# Interface edits in a minibinder against an AMP-binding protein

The target was an AMP-binding protein from Pseudomonadota, possibly a single domain of it. Its site comprised an exposed strand and the neighbouring loops and helices.

Target sequence: YPQASTIHGLFEAQVRRTPEAIAVECEGQRVSYAELNARASRVAHALIGLGVGPDARVGLCAERGVELVIGLLGILKAGGGYVPLDPSYPSERLAYMLEDSAPVAVLTQS

Starting 82-residue minibinder: QGWEVTPLDYDDPESMRNFAEAIGRYYRRRYGPEGEVRAFRAQLTNVEAQYEAVRRRPDPDEAALAALRELIEYLRRWLRSQ

This is the structural model for those sequences.
Amino acid sequence: YPQASTIHGLFEAQVRRTPEAIAVECEGQRVSYAELNARASRVAHALIGLGVGPDARVGLCAERGVELVIGLLGILKAGGGYVPLDPSYPSERLAYMLEDSAPVAVLTQS
Amino acid sequence: QGWEVTPLDYDDPESMRNFAEAIGRYYRRRYGPEGEVRAFRAQLTNVEAQYEAVRRRPDPDEAALAALRELIEYLRRWLRSQ
């Protein structure tokens, strides 16, 4: 899990340097580092409250773009691992998920 | 933006059903009714494989097997009703 922690730390450092700069832009939606960090931190706190940590994996169902980034960063900030859940990759992805992960929760975009 | 977190307890059939339904709701919203069906089919395949893996252990968890069996029956019934 070391690479995810490194990316998370670099992101937070950038939030401190340029909080108002645009961190993600997708399909006309623009989100600053500060806003992205705030949204991801709220997700992380919810996951930590459920016991997510270094040994836990969380399934992630979100639309591509800003929401996916928020969900991913939230899981990483909680210290957990993510499992992308996409039924358009049914049999090959399902075999991978079964052997490589046993999620303790799923995070879905409402 | 709202997020839903649905816990999964492999020993509790209601928890496993709630998990399956949360994924189904997301895929129905994004891809319509066929997306929900695909999500349920994928989950049935997943749960059947999980059941087999647990069953093959030297000391299988009986509560987990019972919960997985109930979820398999639920998913099969749901899919037949579509």

All structures and outcomes here were computed, and none was measured. Each mutant was built on and compared with the template, the best design up to that point.

## 1. L8I/F19Y/Y27F

Binder L8 paired with the backbone of target V104, while F19 lay against target V106 and Y27 against target C61 and P87. Predicted binding improved, and the mutant became the template. I8 added packing with target P103–A105, Y19 retained target V106, and F27 met target L85–P87 and L94. Removing the hydroxyl may have suited this largely nonpolar patch, although Y27F was not tested alone.

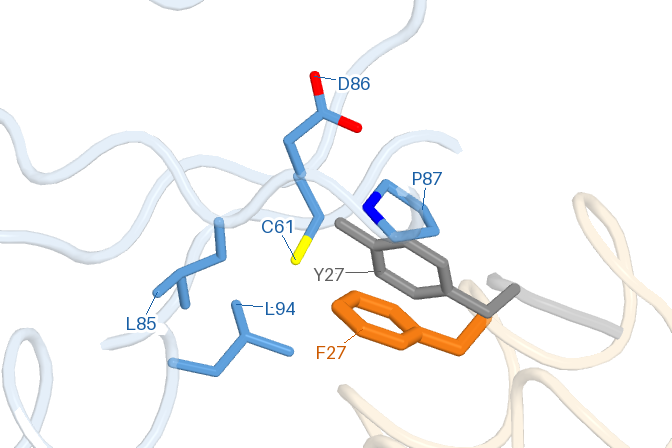
Y27F, with the old side chain gray, the new one orange, and target C61, L85–P87 and L94 blue. Here and below, any dashes link polar atoms that lie close in one sampled model; some don't hold up in repeat predictions, and the text doesn't count them.

## 2. Q1Y/R38Y/Q43Y

Binder Q1 and Q43 grazed target R42 and L98, respectively. R38 hydrogen-bonded to the target P87 backbone and contacted target P90, S91 and L94. Engineered into the template, these edits greatly loosened predicted binding. No reliable pose emerged, leaving the cause uncertain, though tyrosine may have been unable to reproduce the arginine's hydrogen bond.

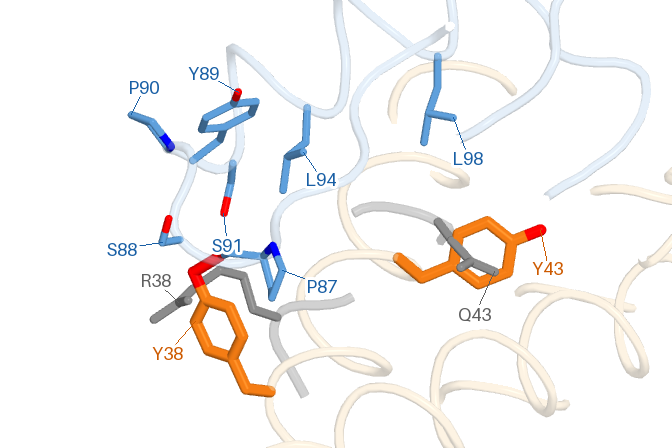
R38Y/Q43Y with target P87–S91, L94 and L98.

## 3. R29M/R30A

Binder R29 hydrogen-bonded to the backbone of target Q109 and S110, while R30 formed a salt bridge with target E63 and touched target P87. The edits seemed to hurt modelled binding. M29 and A30 kept only glancing contacts, suggesting that the lost polar interactions or packing had been useful.

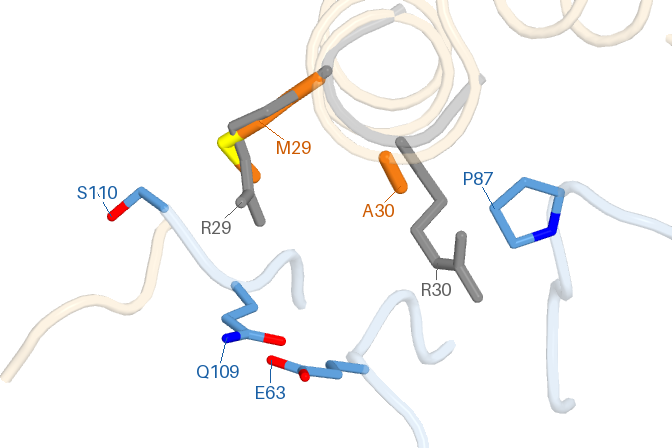
R29M/R30A with target E63, P87, Q109 and S110.

## 4. I8L/A66E

Binder I8 rested on target P103–A105, whereas A66, in the third helix, had no persistent partner. Predicted affinity held steady, and the template was retained. L8 kept the backbone bond and packing with target V104, and E66 made no lasting contact. The extra packing of isoleucine therefore appeared dispensable.

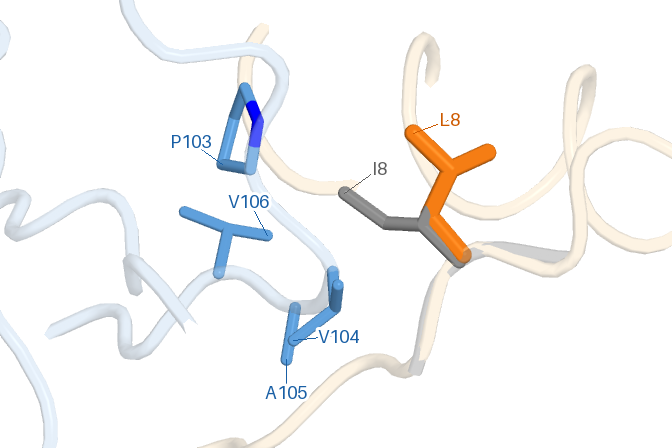
I8L with target P103–V106.

## 5. V5F/I8Y/Y26I

Binder V5 touched target L50, and I8 touched target P103–A105. Y26 contacted target C61, A62, P87, T108 and Q109 and hydrogen-bonded to the target A62–E63 backbone. Predicted binding weakened greatly, and the mutant could not be placed with confidence. Bulky rings may have crowded the strand pairing, or isoleucine may have underfilled the space left by Y26.

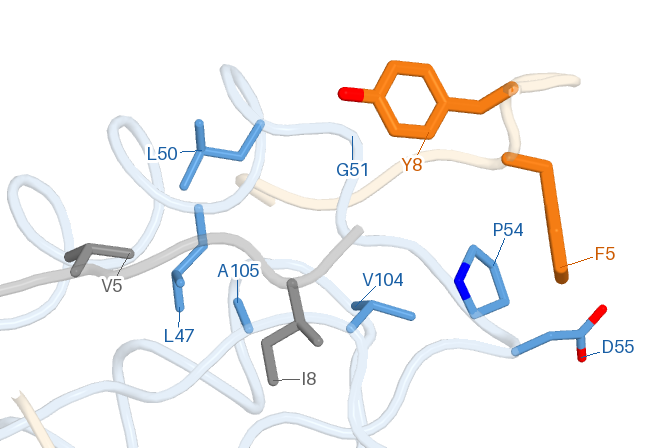
V5F/I8Y laid onto the template's pose, with target L47, L50, V104 and A105.

## 6. E4L/T6S

In the binder's strand, E4 and T6 paired with the backbone of target T108 and V106, and the E4 side chain also bonded to target T108. The edits loosened computed binding. Backbone pairing survived, but leucine could not supply the side-chain hydrogen bond. Losing threonine's β-branch, which favours strands, may also have contributed.

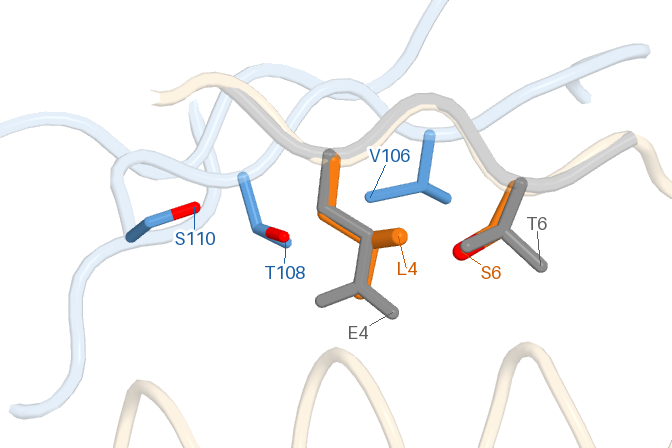
E4L/T6S with target V106, T108 and S110.

## 7. T45L

Binder T45, in the second helix, contacted target A95. The edit seemed to help predicted binding and was carried forward. L45 reached target E92 as well as A95, and binder R38 gained a backbone hydrogen bond to target S91. Leucine probably covered more of the target helix while better supporting its own.

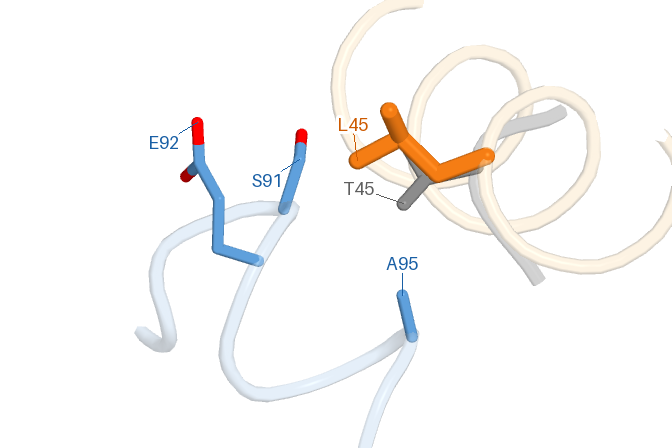
T45L with target S91, E92 and A95.

## 8. Y19A/Y26F

In the binder's first helix, Y19 lay on target V106, and Y26 bonded to the target E63 backbone amid extensive ring packing. Predicted affinity rose, and both edits entered the template. A19 only skimmed target V106. F26 lost the hydrogen bond but retained target C61, A62, P87 and Q109. The ring thus seemed more important than its hydroxyl, although the contacts did not clearly explain the gain.

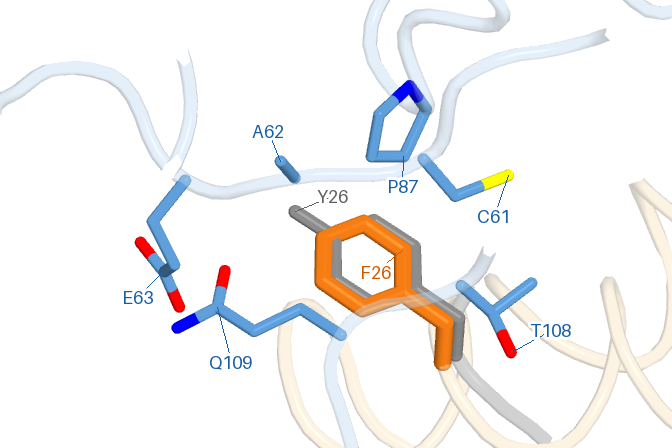
Y26F with target C61–E63, P87, T108 and Q109.

## 9. A42Y/A49I

In the binder's second helix, A42 sat against target S91 and L94, and A49 against target E99. Modelled binding weakened sharply. Y42 contacted target L85, L94 and L98, and I49 added target A95. However, binder F26 and Y31 lost target P87, and F27 lost target L94, suggesting that the tyrosine displaced neighbouring rings.

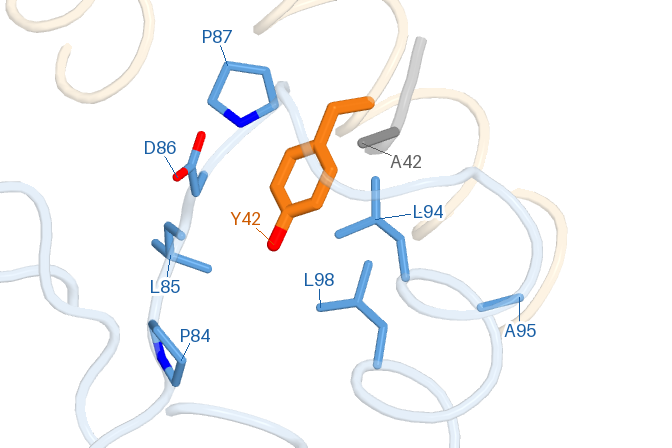
A42Y with target P84–P87, L94, A95 and L98.

## 10. F26Y/F27I

Binder F26 touched target C61, A62, P87 and Q109, while F27 covered target L85–P87 and L94. Introduced together, the edits greatly loosened predicted binding. Y26 regained its bond to the target E63 backbone, but I27 reached only target P87. Because earlier templates had tolerated Y26, losing the ring at 27 was the likelier main cause.

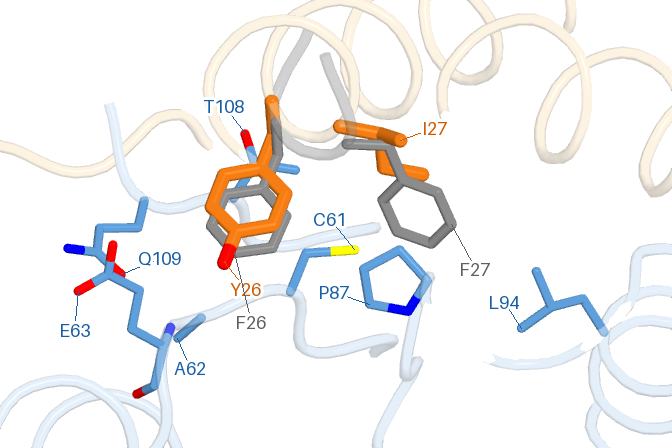
F26Y/F27I with target C61–E63, P87, L94, T108 and Q109.

## 11. A22V/A42R

Binder A22 brushed target T108, and A42 adjoined target S91 and L94. The pair appeared to hurt computed binding. V22 remained marginal, and R42 bonded to the target Y89 backbone. Binder F26 and F27 again lost target P87 and L94, respectively, consistent with crowding by a long side chain.

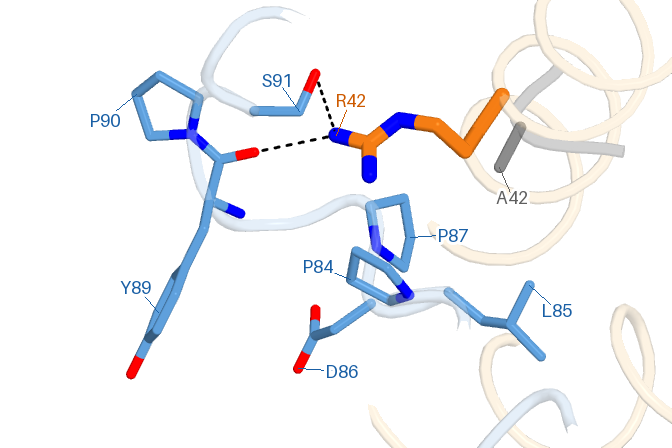
A42R, with the old binder laid onto the new pose, near target P87 and Y89–S91.

## 12. A66R/L71F

Neither A66 nor L71, in the binder's third helix, contacted the target consistently. With these edits predicted affinity rose, and the mutant became the template. Neither new residue made a lasting target contact, so the interface did not explain the gain. An effect on the binder's own fold was possible.

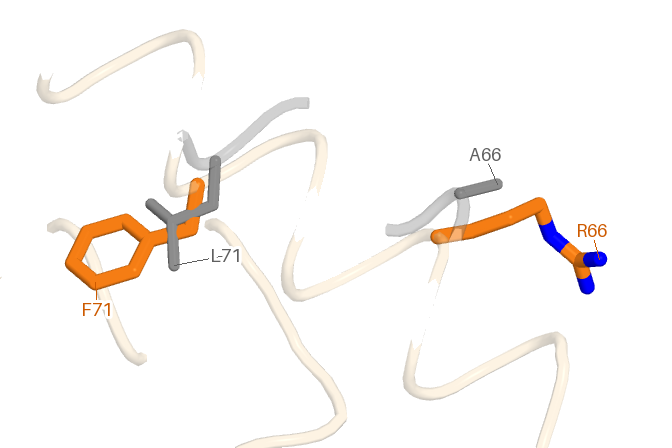
A66R/L71F, with no target residue near enough to draw.

## 13. E4W/F26M/R29H

Binder E4 hydrogen-bonded to target T108, F26 lay against target C61–E63 and P87, and R29 bonded to the target Q109 backbone. Predicted binding was far weaker than the template's. W4 met target S110 and H29 bonded to target E63, but both original side-chain bonds disappeared, and M26 missed target P87. These losses probably outweighed the new contacts.

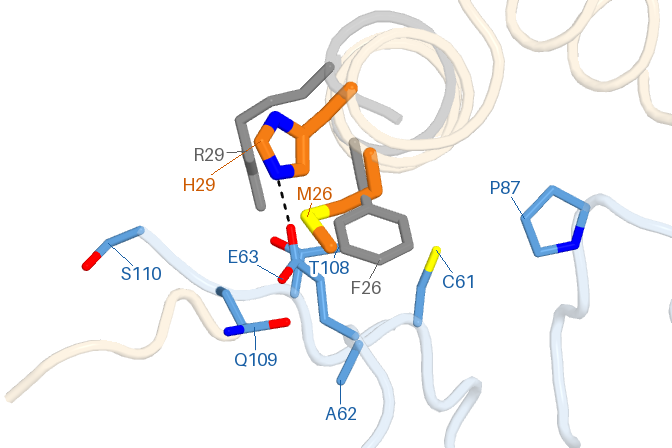
F26M/R29H with target C61–E63, P87 and T108–S110.

## 14. A22E/A42L

Binder A22 lay just within reach of target T108, and A42 abutted target S91 and L94. The edits severely loosened modelled binding. E22 gained nothing, L42 kept only target L94, and binder Y31 and R38 lost target S88 and P90, respectively. Even nonpolar bulk at 42 may have pushed this target loop away.

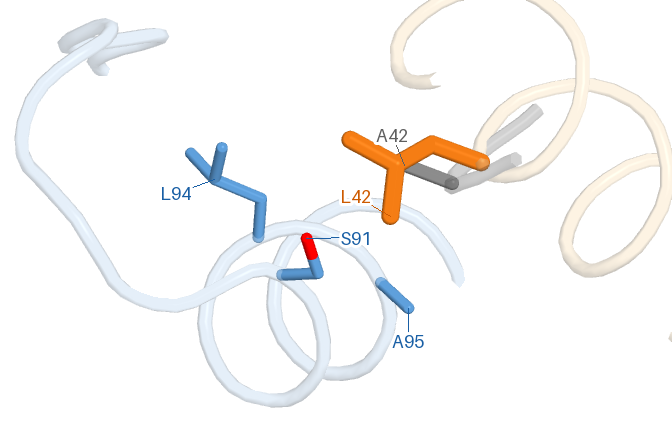
A42L with target S91, L94 and A95.

## 15. W3M/F27I

Binder W3 filled a pocket lined by target V43, L60, A62, E67, I70, G71 and L107–Q109, while F27 spanned target L85–P87 and L94. The edits seemed to hurt predicted binding badly. M3 retained only target E67 and L107–Q109, and I27 only target P87. Both smaller side chains probably left hydrophobic surface uncovered, though their effects were not separated.

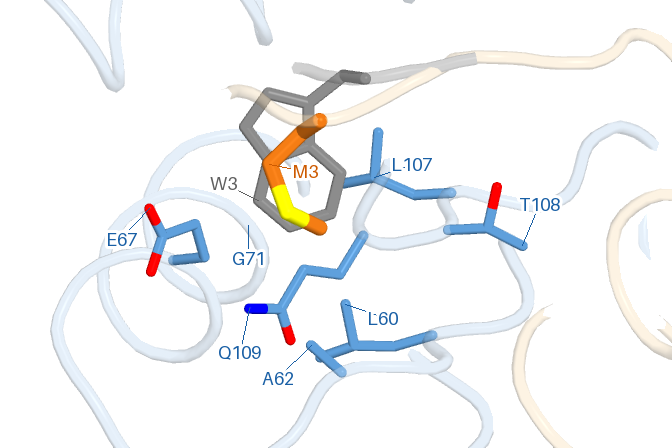
W3M with target L60, A62, E67, G71 and L107–Q109.

## 16. R41G/A42D

Binder R41 and A42 both touched target S91, and A42 also met target L94. Predicted affinity fell. G41 lost contact, and although D42 hydrogen-bonded to target S91, binder R38 lost target P90 and S91. A carboxylate beside target L94 may have been costly, and glycine may have destabilised the helix.

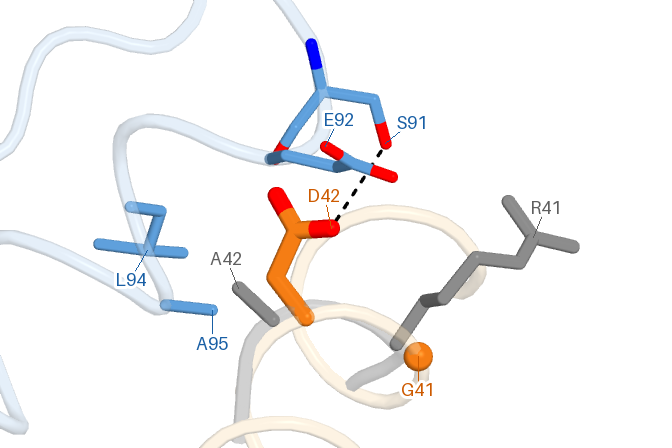
R41G/A42D with target S91, E92, L94 and A95.

## Final design and target preferences

Mutant 12 was the best overall, with far better predicted binding than the start, from which it differed by L8I/F19A/Y26F/Y27F/T45L/A66R/L71F.

Final sequence: QGWEVTPIDYDDPESMRNAAEAIGRFFRRRYGPEGEVRAFRAQLLNVEAQYEAVRRRPDPDEAALRALREFIEYLRRWLRSQ

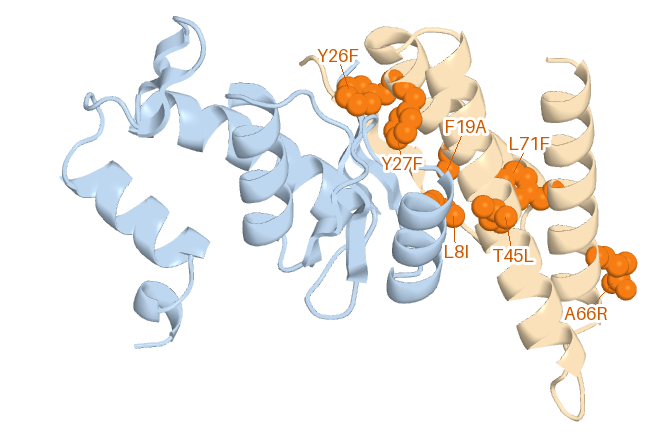
The final complex, with the target pale blue, the binder pale orange, and side chains changed from the start as orange spheres.

The predictions favoured a binder whose residues 2–8 paired with the target's V104–S110 backbone, with tryptophan filling the pocket at binder position 3, a hydrogen-bonding glutamate at 4, and isoleucine or leucine at 8. In the binder's helices, they favoured phenylalanines at 26 and 27 around target P87, arginines at 29 and 38 to reach the target backbone, a small alanine at 42, and leucine at 45.

The changes to avoid, inferred from combined edits, were removing the rings at binder positions 3, 26 or 27, replacing the interface arginines, and adding bulk or charge at 42. New contacts generally failed to improve predicted binding when they displaced this packing.